Nanobody substitutions against a YopX domain protein

The target is a YopX protein domain-containing protein from Ruthenibacterium lactatiformans, and the sequence used may be just one domain of it. Its binding site combines strands, short helices and loops, with hydrophobic side chains among charged ones. The binder is a 122-residue nanobody whose recognition loops are CDR1, CDR2 and CDR3. All structures and binding outcomes here come from prediction, and none from measurement.

Target sequence: MKKLWKFEWDSDYAFIGGIFKATDEQIKNAIGKTIYLGEAEGKHSEVYGVLEENDIVLVSDNPIAVKIIPEFGYNPLGYISDEDV

Starting nanobody: QVQLQESGGGLVQAGGSLRLSCAVSGSTSNIIMLDWYRQAPGKQRELVASLVDNIPAGYADSVKGRFTITRDNAKNTVYLQMNSLKPEDTAVYYCHAIAAGRGLLDGTDNYWGQGTQVTVSS

Computed backbone of the complex, before any changes:
Amino acid sequence: MKKLWKFEWDSDYAFIGGIFKATDEQIKNAIGKTIYLGEAEGKHSEVYGVLEENDIVLVSDNPIAVKIIPEFGYNPLGYISDEDV
Amino acid sequence: QVQLQESGGGLVQAGGSLRLSCAVSGSTSNIIMLDWYRQAPGKQRELVASLVDNIPAGYADSVKGRFTITRDNAKNTVYLQMNSLKPEDTAVYYCHAIAAGRGLLDGTDNYWGQGTQVTVSS
Repeated sequence: MKKLWKFEWDSDYAFIGGIFKATDEQIKNAIGKTIYLGEAEGKHSEVYGVLEENDIVLVSDNPIAVKIIPEFGYNPLGYISDEDV
Repeated sequence: QVQLQESGGGLVQAGGSLRLSCAVSGSTSNIIMLDWYRQAPGKQRELVASLVDNIPAGYADSVKGRFTITRDNAKNTVYLQMNSLKPEDTAVYYCHAIAAGRGLLDGTDNYWGQGTQVTVSS
């Protein structure tokens, strides 16, 4: 069952975050992984880090809310670094 | 810790319009979602419109194109503009807020207003 989640990295420079959909298992599997956003904050600046529990907050587990609310901003699960590197 | 107060309900003829207001007060810094629900006699309470982080997020199919959720951050007030009203929209409308929990598995805190009656006559 997908739920609605908020991702936020606290940055003094810029707003980095998003509203996205994922299952609890997908969230648990992503915690502790490196997220690579690339040059999200500008050219010659690389944004990456380990996804921690405090970077993610549950917004809603209501199936109707999950259905009607679109994703916005970054879904960090799509930026997990390839472990072959 | 969050208080919600609805207003603006009343009697209106079919085809008319109303604007509901929800004043939000108390510990509001961790509110992440503001919703309108409605409950018609003999029916379950249903989600009507949602606002996530000040972005209009979604609408139930039955109200899409007719209802608009907005927020005035300066007044800490959420609105539901209801146009082209139908007798089927007759219900008690409730403001609802979700506050973020402290961790992944802590869940969320939910707050409800008292409701405001909307009656649409044919």

Residues are numbered sequentially along each chain, not by an antibody scheme. Substitutions are always in the nanobody. Each variant is built from and compared with the working design, the best so far.

1. Problem: What does L104T in CDR3 do to the starting design? Solution: Predicted affinity decreases, and the substitution is dropped. The binder's L104 rests against target I27, I31, E53 and I56, a largely hydrophobic patch. Threonine is shorter and more polar, so it probably fills this space poorly, although the variant cannot be placed reliably on the target.

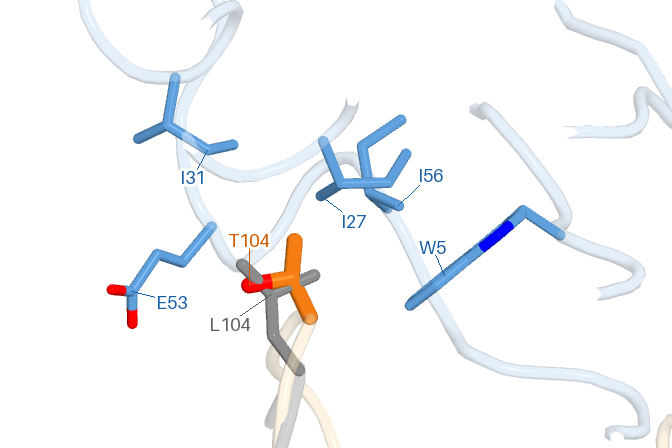
L104T, with the old side chain in gray, the new one in orange, and target W5, I27, I31, E53 and I56 in blue. Throughout, dashed lines are the polar contacts of just the one model drawn; the text counts only contacts that most of the models share.

2. Problem: How does G58N+Y59R+G101T, spanning CDR2 and CDR3, compare? Solution: It ranks lower. Binder G58 and Y59 only graze target I68, and binder G101 grazes target V57. These slight contacts do not explain the loss, and with the new binding geometry uncertain, no single substitution can be blamed.

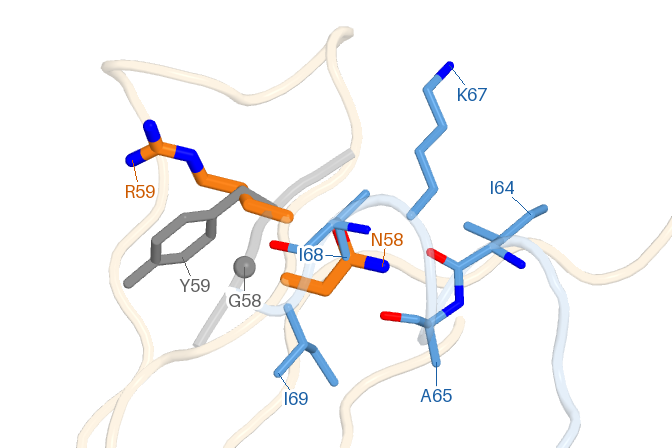
Y59R and G58N, laid onto the earlier design's pose, near target I64, A65, I68 and I69.

3. Problem: What follows from M33Q in CDR1? Solution: The variant comes out far behind in the prediction. Binder M33 lies against target V59, S60 and I69. Glutamine is similar in length, but its amide needs hydrogen-bond partners that valine and isoleucine side chains cannot offer. That mismatch is an inference, as no dependable pose emerges.

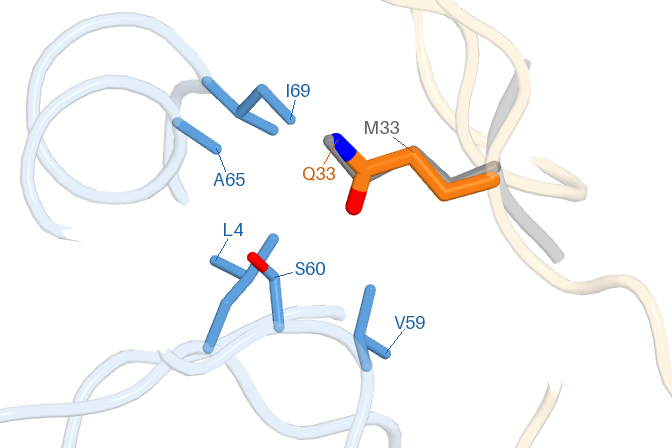
M33Q beside target V59, S60 and I69.

4. Problem: How does V52Y in CDR2 fare? Solution: It is predicted to be severely damaging. The binder's valine nestles against target I19 and I69. Tyrosine's large, rigid ring may not fit there, though the model leaves the variant's placement unresolved.

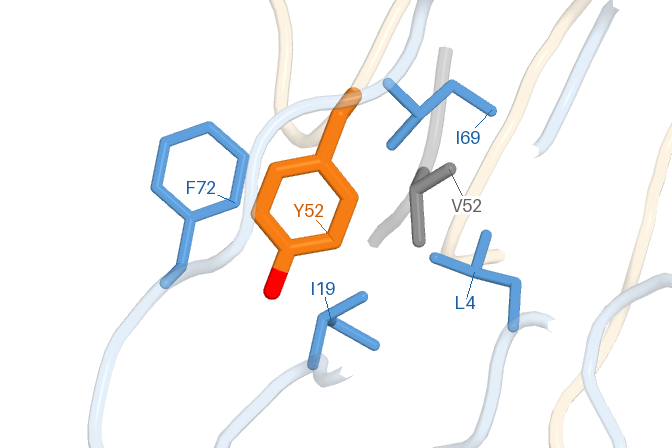
V52Y with target L4, I19, I69 and F72.

5. Problem: What is the effect of I55L in CDR2? Solution: It is predicted to be tolerated, ranking about level, and the working design stays unchanged. Leucine keeps the isoleucine's contact with target F72 and also reaches target I19. Binder L104 gains backbone hydrogen bonds to target E53 and I56, but binder M33 and A57 lose target I69, and binder T108 loses target L58. The gains and losses may cancel.

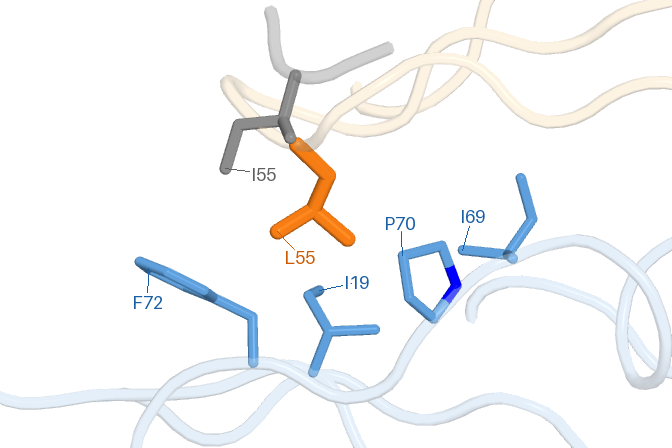
I55L near target I19, I69, P70 and F72.

6. Problem: Where does S50E+I98L+A100S, in CDR2 and CDR3, rank? Solution: It ranks much lower. Binder S50 touches target I69, while binder I98 merely brushes target V59 and S60, and binder A100 brushes target V57. A charged glutamate beside isoleucine is a plausible cost, but the pose is uncertain and the substitutions are not separated.

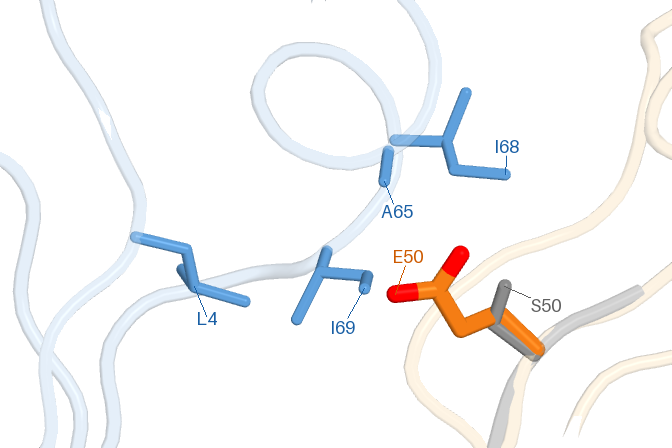
S50E, laid onto the earlier design's pose, near target L4, A65, I68 and I69.

7. Problem: What happens with A57V in CDR2? Solution: Predicted affinity decreases sharply. The binder's alanine sits against target I69. Valine is also hydrophobic, so its branched bulk is the likelier problem, though there is no trustworthy model of the complex to confirm crowding.

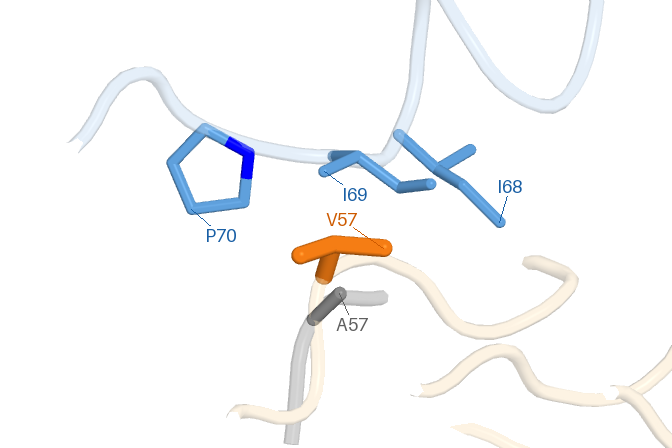
A57V, laid onto the earlier design's pose, beside target I68, I69 and P70.

8. Problem: How does the prediction treat M33D in CDR1? Solution: The variant falls far behind, with no settled position on the target. Aspartate puts a short, charged group where methionine meets target V59, S60 and I69. Together with M33Q, this suggests that the position needs a nonpolar side chain.

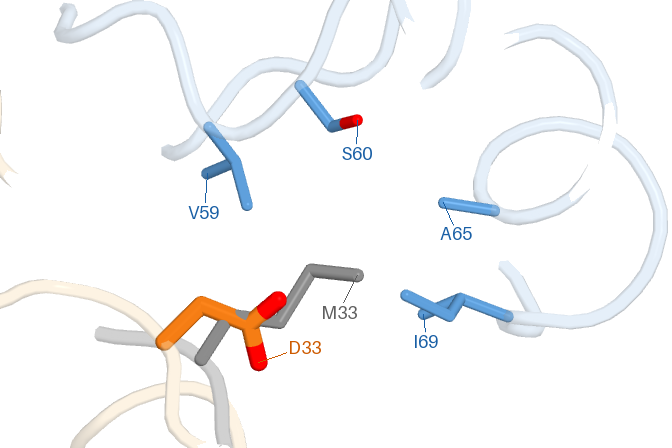
M33D with target V59, S60, A65 and I69.

9. Problem: What comes of V52I+Y59A+L104E, across CDR2 and CDR3? Solution: The combination is predicted to be very damaging, and its docking is unclear. It enlarges the side chain facing target I19 and I69 and removes a ring that skims target I68. It also brings a negative charge to the patch of target I27, I31, I56 and the acidic E53. L104E is a reasonable suspect given L104T, but it is not tested alone.

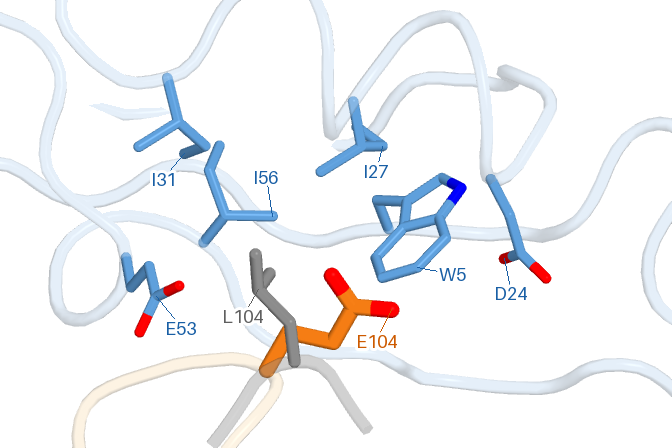
L104E among target W5, D24, I27, I31, E53 and I56.

10. Problem: What does I98Y in CDR3 do? Solution: This variant ranks lower. The binder's isoleucine makes only glancing contact with target V59 and S60. A bulky ring may be hard to accommodate beside them, but the predicted arrangement is too uncertain to tell.

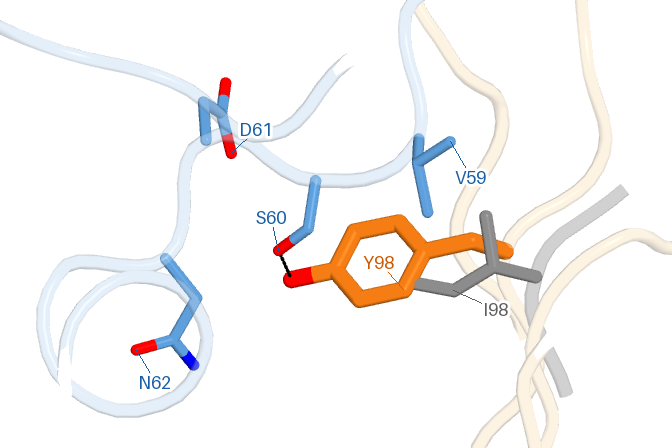
I98Y near target V59, S60, D61 and N62.

11. Problem: How does V52I+G101R+T108N, in CDR2 and CDR3, compare? Solution: It comes out ahead in the prediction and becomes the working design. Binder I52 keeps the valine's contacts with target I19 and I69 and adds target V59. Binder N108 touches target L58 as threonine did, and its amide now hydrogen-bonds to the backbone of target L58 and V59. Binder R101 has no consistent partner, whereas glycine grazed target V57, and binder L105 gains contact with target D24. Fuller packing and new hydrogen bonds could both help, but the credit cannot be divided.

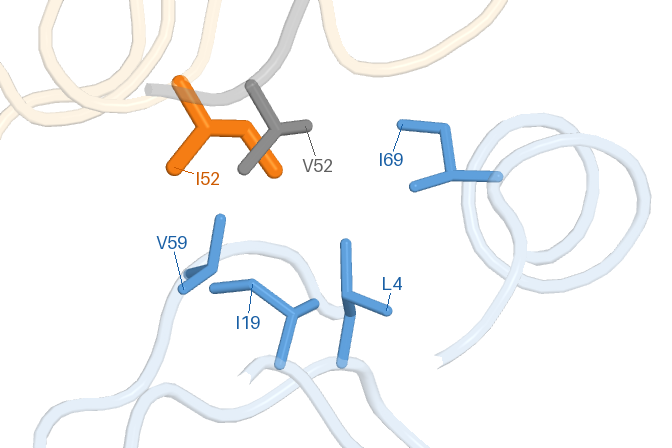
V52I with target L4, I19, V59 and I69.

12. Problem: What is the result of G107I in CDR3? Solution: Predicted affinity decreases, so the glycine stays. It lightly touches target L58, whereas isoleucine finds no lasting contact. Binder L104 also loses target I31 and I56, and binder L105 loses target D24. Glycine's flexibility may let the loop seat these leucines.

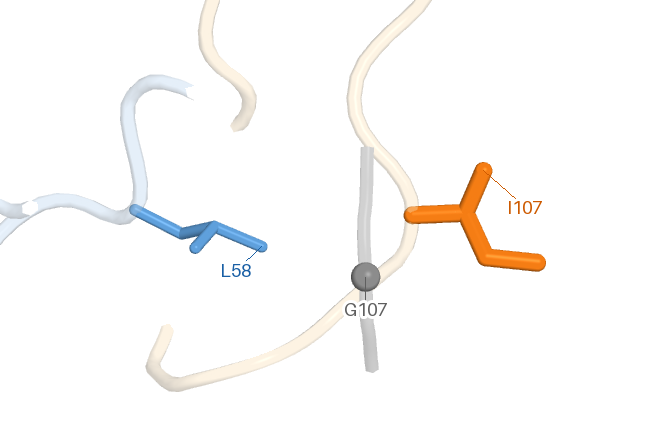
G107I beside target L58.

13. Problem: How does I98S in CDR3 fare? Solution: Predicted affinity increases, and the serine is carried forward. In the working design, binder I98 leans on target S60, and serine trades this for a hydrogen bond to the backbone of target V59. Given the loss with tyrosine, a small polar group that reaches the strand's backbone seems to suit this spot better than bulk.

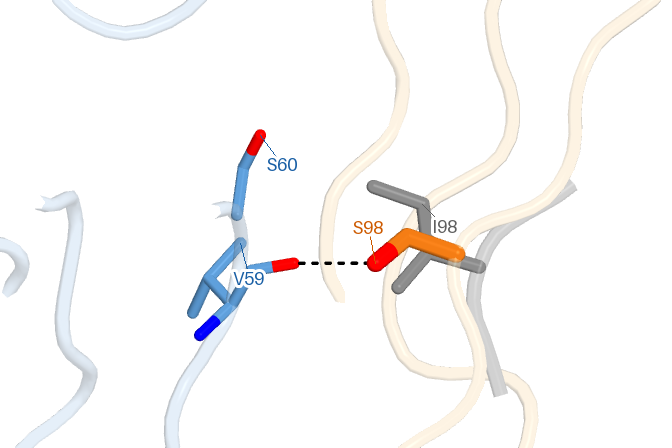
I98S beside target V59 and S60.

14. Problem: What does S50T in CDR2 change? Solution: The variant ranks lower and is set aside. Threonine presses against target I69, which serine now only skims, but binder M33 loses I69 and touches target S60 instead. The extra methyl group may displace a more useful contact.

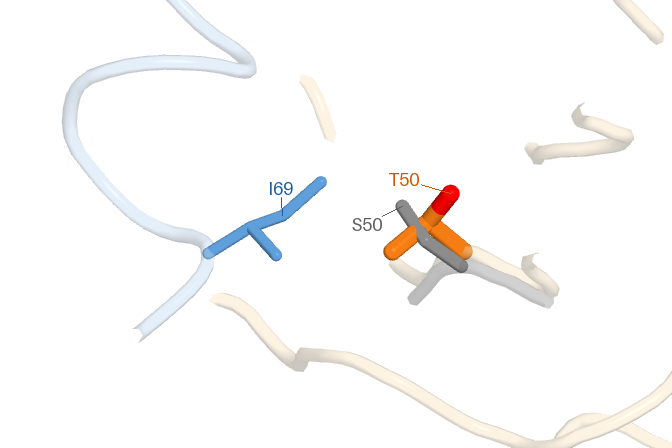
S50T next to target I69.

15. Problem: What follows from I52D in CDR2? Solution: Predicted affinity decreases steeply. Aspartate gives up the isoleucine's packing against target I19 and V59 and forms a salt bridge with target K6, which binder D53 loses as a partner. Binder Y37 also loses target I64. New contacts from binder N54 to target E8 and from binder I55 to target I19 and F72 do not compensate. The likely cost is exchanging hydrophobic packing for a salt bridge the binder already had.

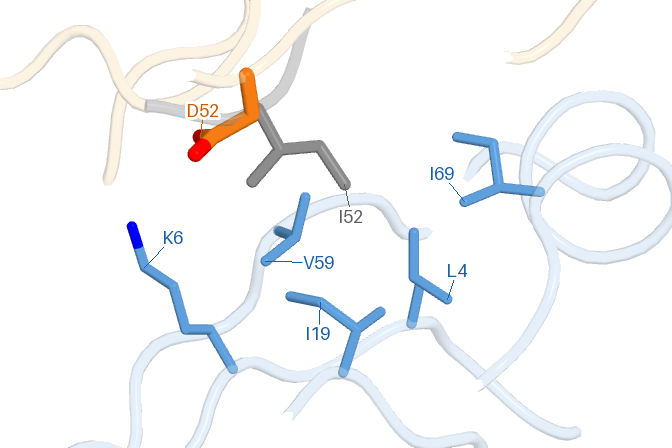
I52D with target L4, K6, I19, V59 and I69.

16. Problem: Where does N108R in CDR3 rank? Solution: It ranks far lower. Arginine touches target L58 and S60, hydrogen-bonds to S60 and forms a salt bridge with target D61, but the asparagine's bonds to the backbone of target L58 and V59 disappear. Elsewhere, binder I32 gains target K6, binder I52 gains target I69, and binder Y37 loses target I64. The bonds to the strand appear to be worth more than the charge pair.

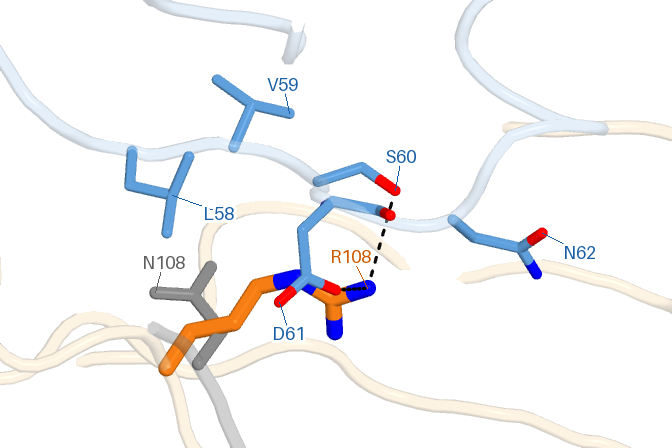
N108R beside target L58, V59, S60, D61 and N62.

17. Problem: What is the effect of G58D in CDR2? Solution: It is predicted to be advantageous and joins the working design. Glycine only brushes target I69 and P70, while aspartate rests against P70. Binder D53 exchanges its packing and salt bridge with target K6 for a hydrogen bond involving the backbone, and binder N54 hydrogen-bonds to target E8 and touches target F15. The aspartate forms no salt bridge, so the gain may come from a reseated loop.

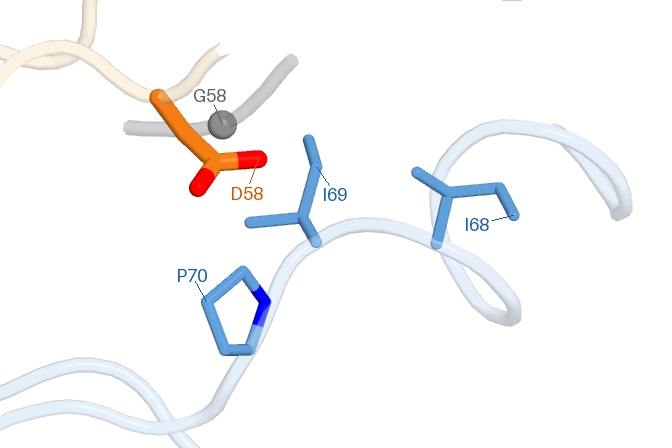
G58D near target I68, I69 and P70.

The best design overall carries V52I+G58D+I98S+G101R+T108N. It ranks far higher than the start, and its interface is predicted with confidence.

Final nanobody: QVQLQESGGGLVQAGGSLRLSCAVSGSTSNIIMLDWYRQAPGKQRELVASLIDNIPADYADSVKGRFTITRDNAKNTVYLQMNSLKPEDTAVYYCHASAARRGLLDGNDNYWGQGTQVTVSS

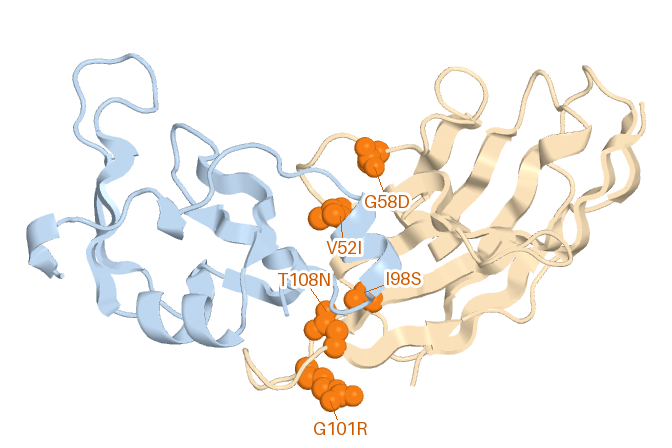
The final complex, with the target in pale blue, the binder in pale orange and the side chains that differ from the start as orange spheres.

The predictions favor well-fitted hydrophobic side chains over target I19, V59, I69 and F72: methionine at binder position 33, isoleucine at 52, and isoleucine or leucine at 55. Binder L104 covers another patch, at target W5, I27, E53 and I56, apparently helped by glycine at 107. Framework Y37 and L47 meet target N62, I64, I68 and I69, but are not varied.

Along target L58 and V59, the predictions favor compact polar groups that hydrogen-bond to the backbone, namely serine at binder position 98 and asparagine at 108. Aspartate is favored at binder position 58, beside target P70.

They disfavor polar or charged replacements at binder positions 33 and 104, a ring or a charge at 52, and added bulk at 50, 57, 98 and 107. They also weigh against salt bridges gained at the expense of hydrophobic packing or hydrogen bonds to the target's backbone.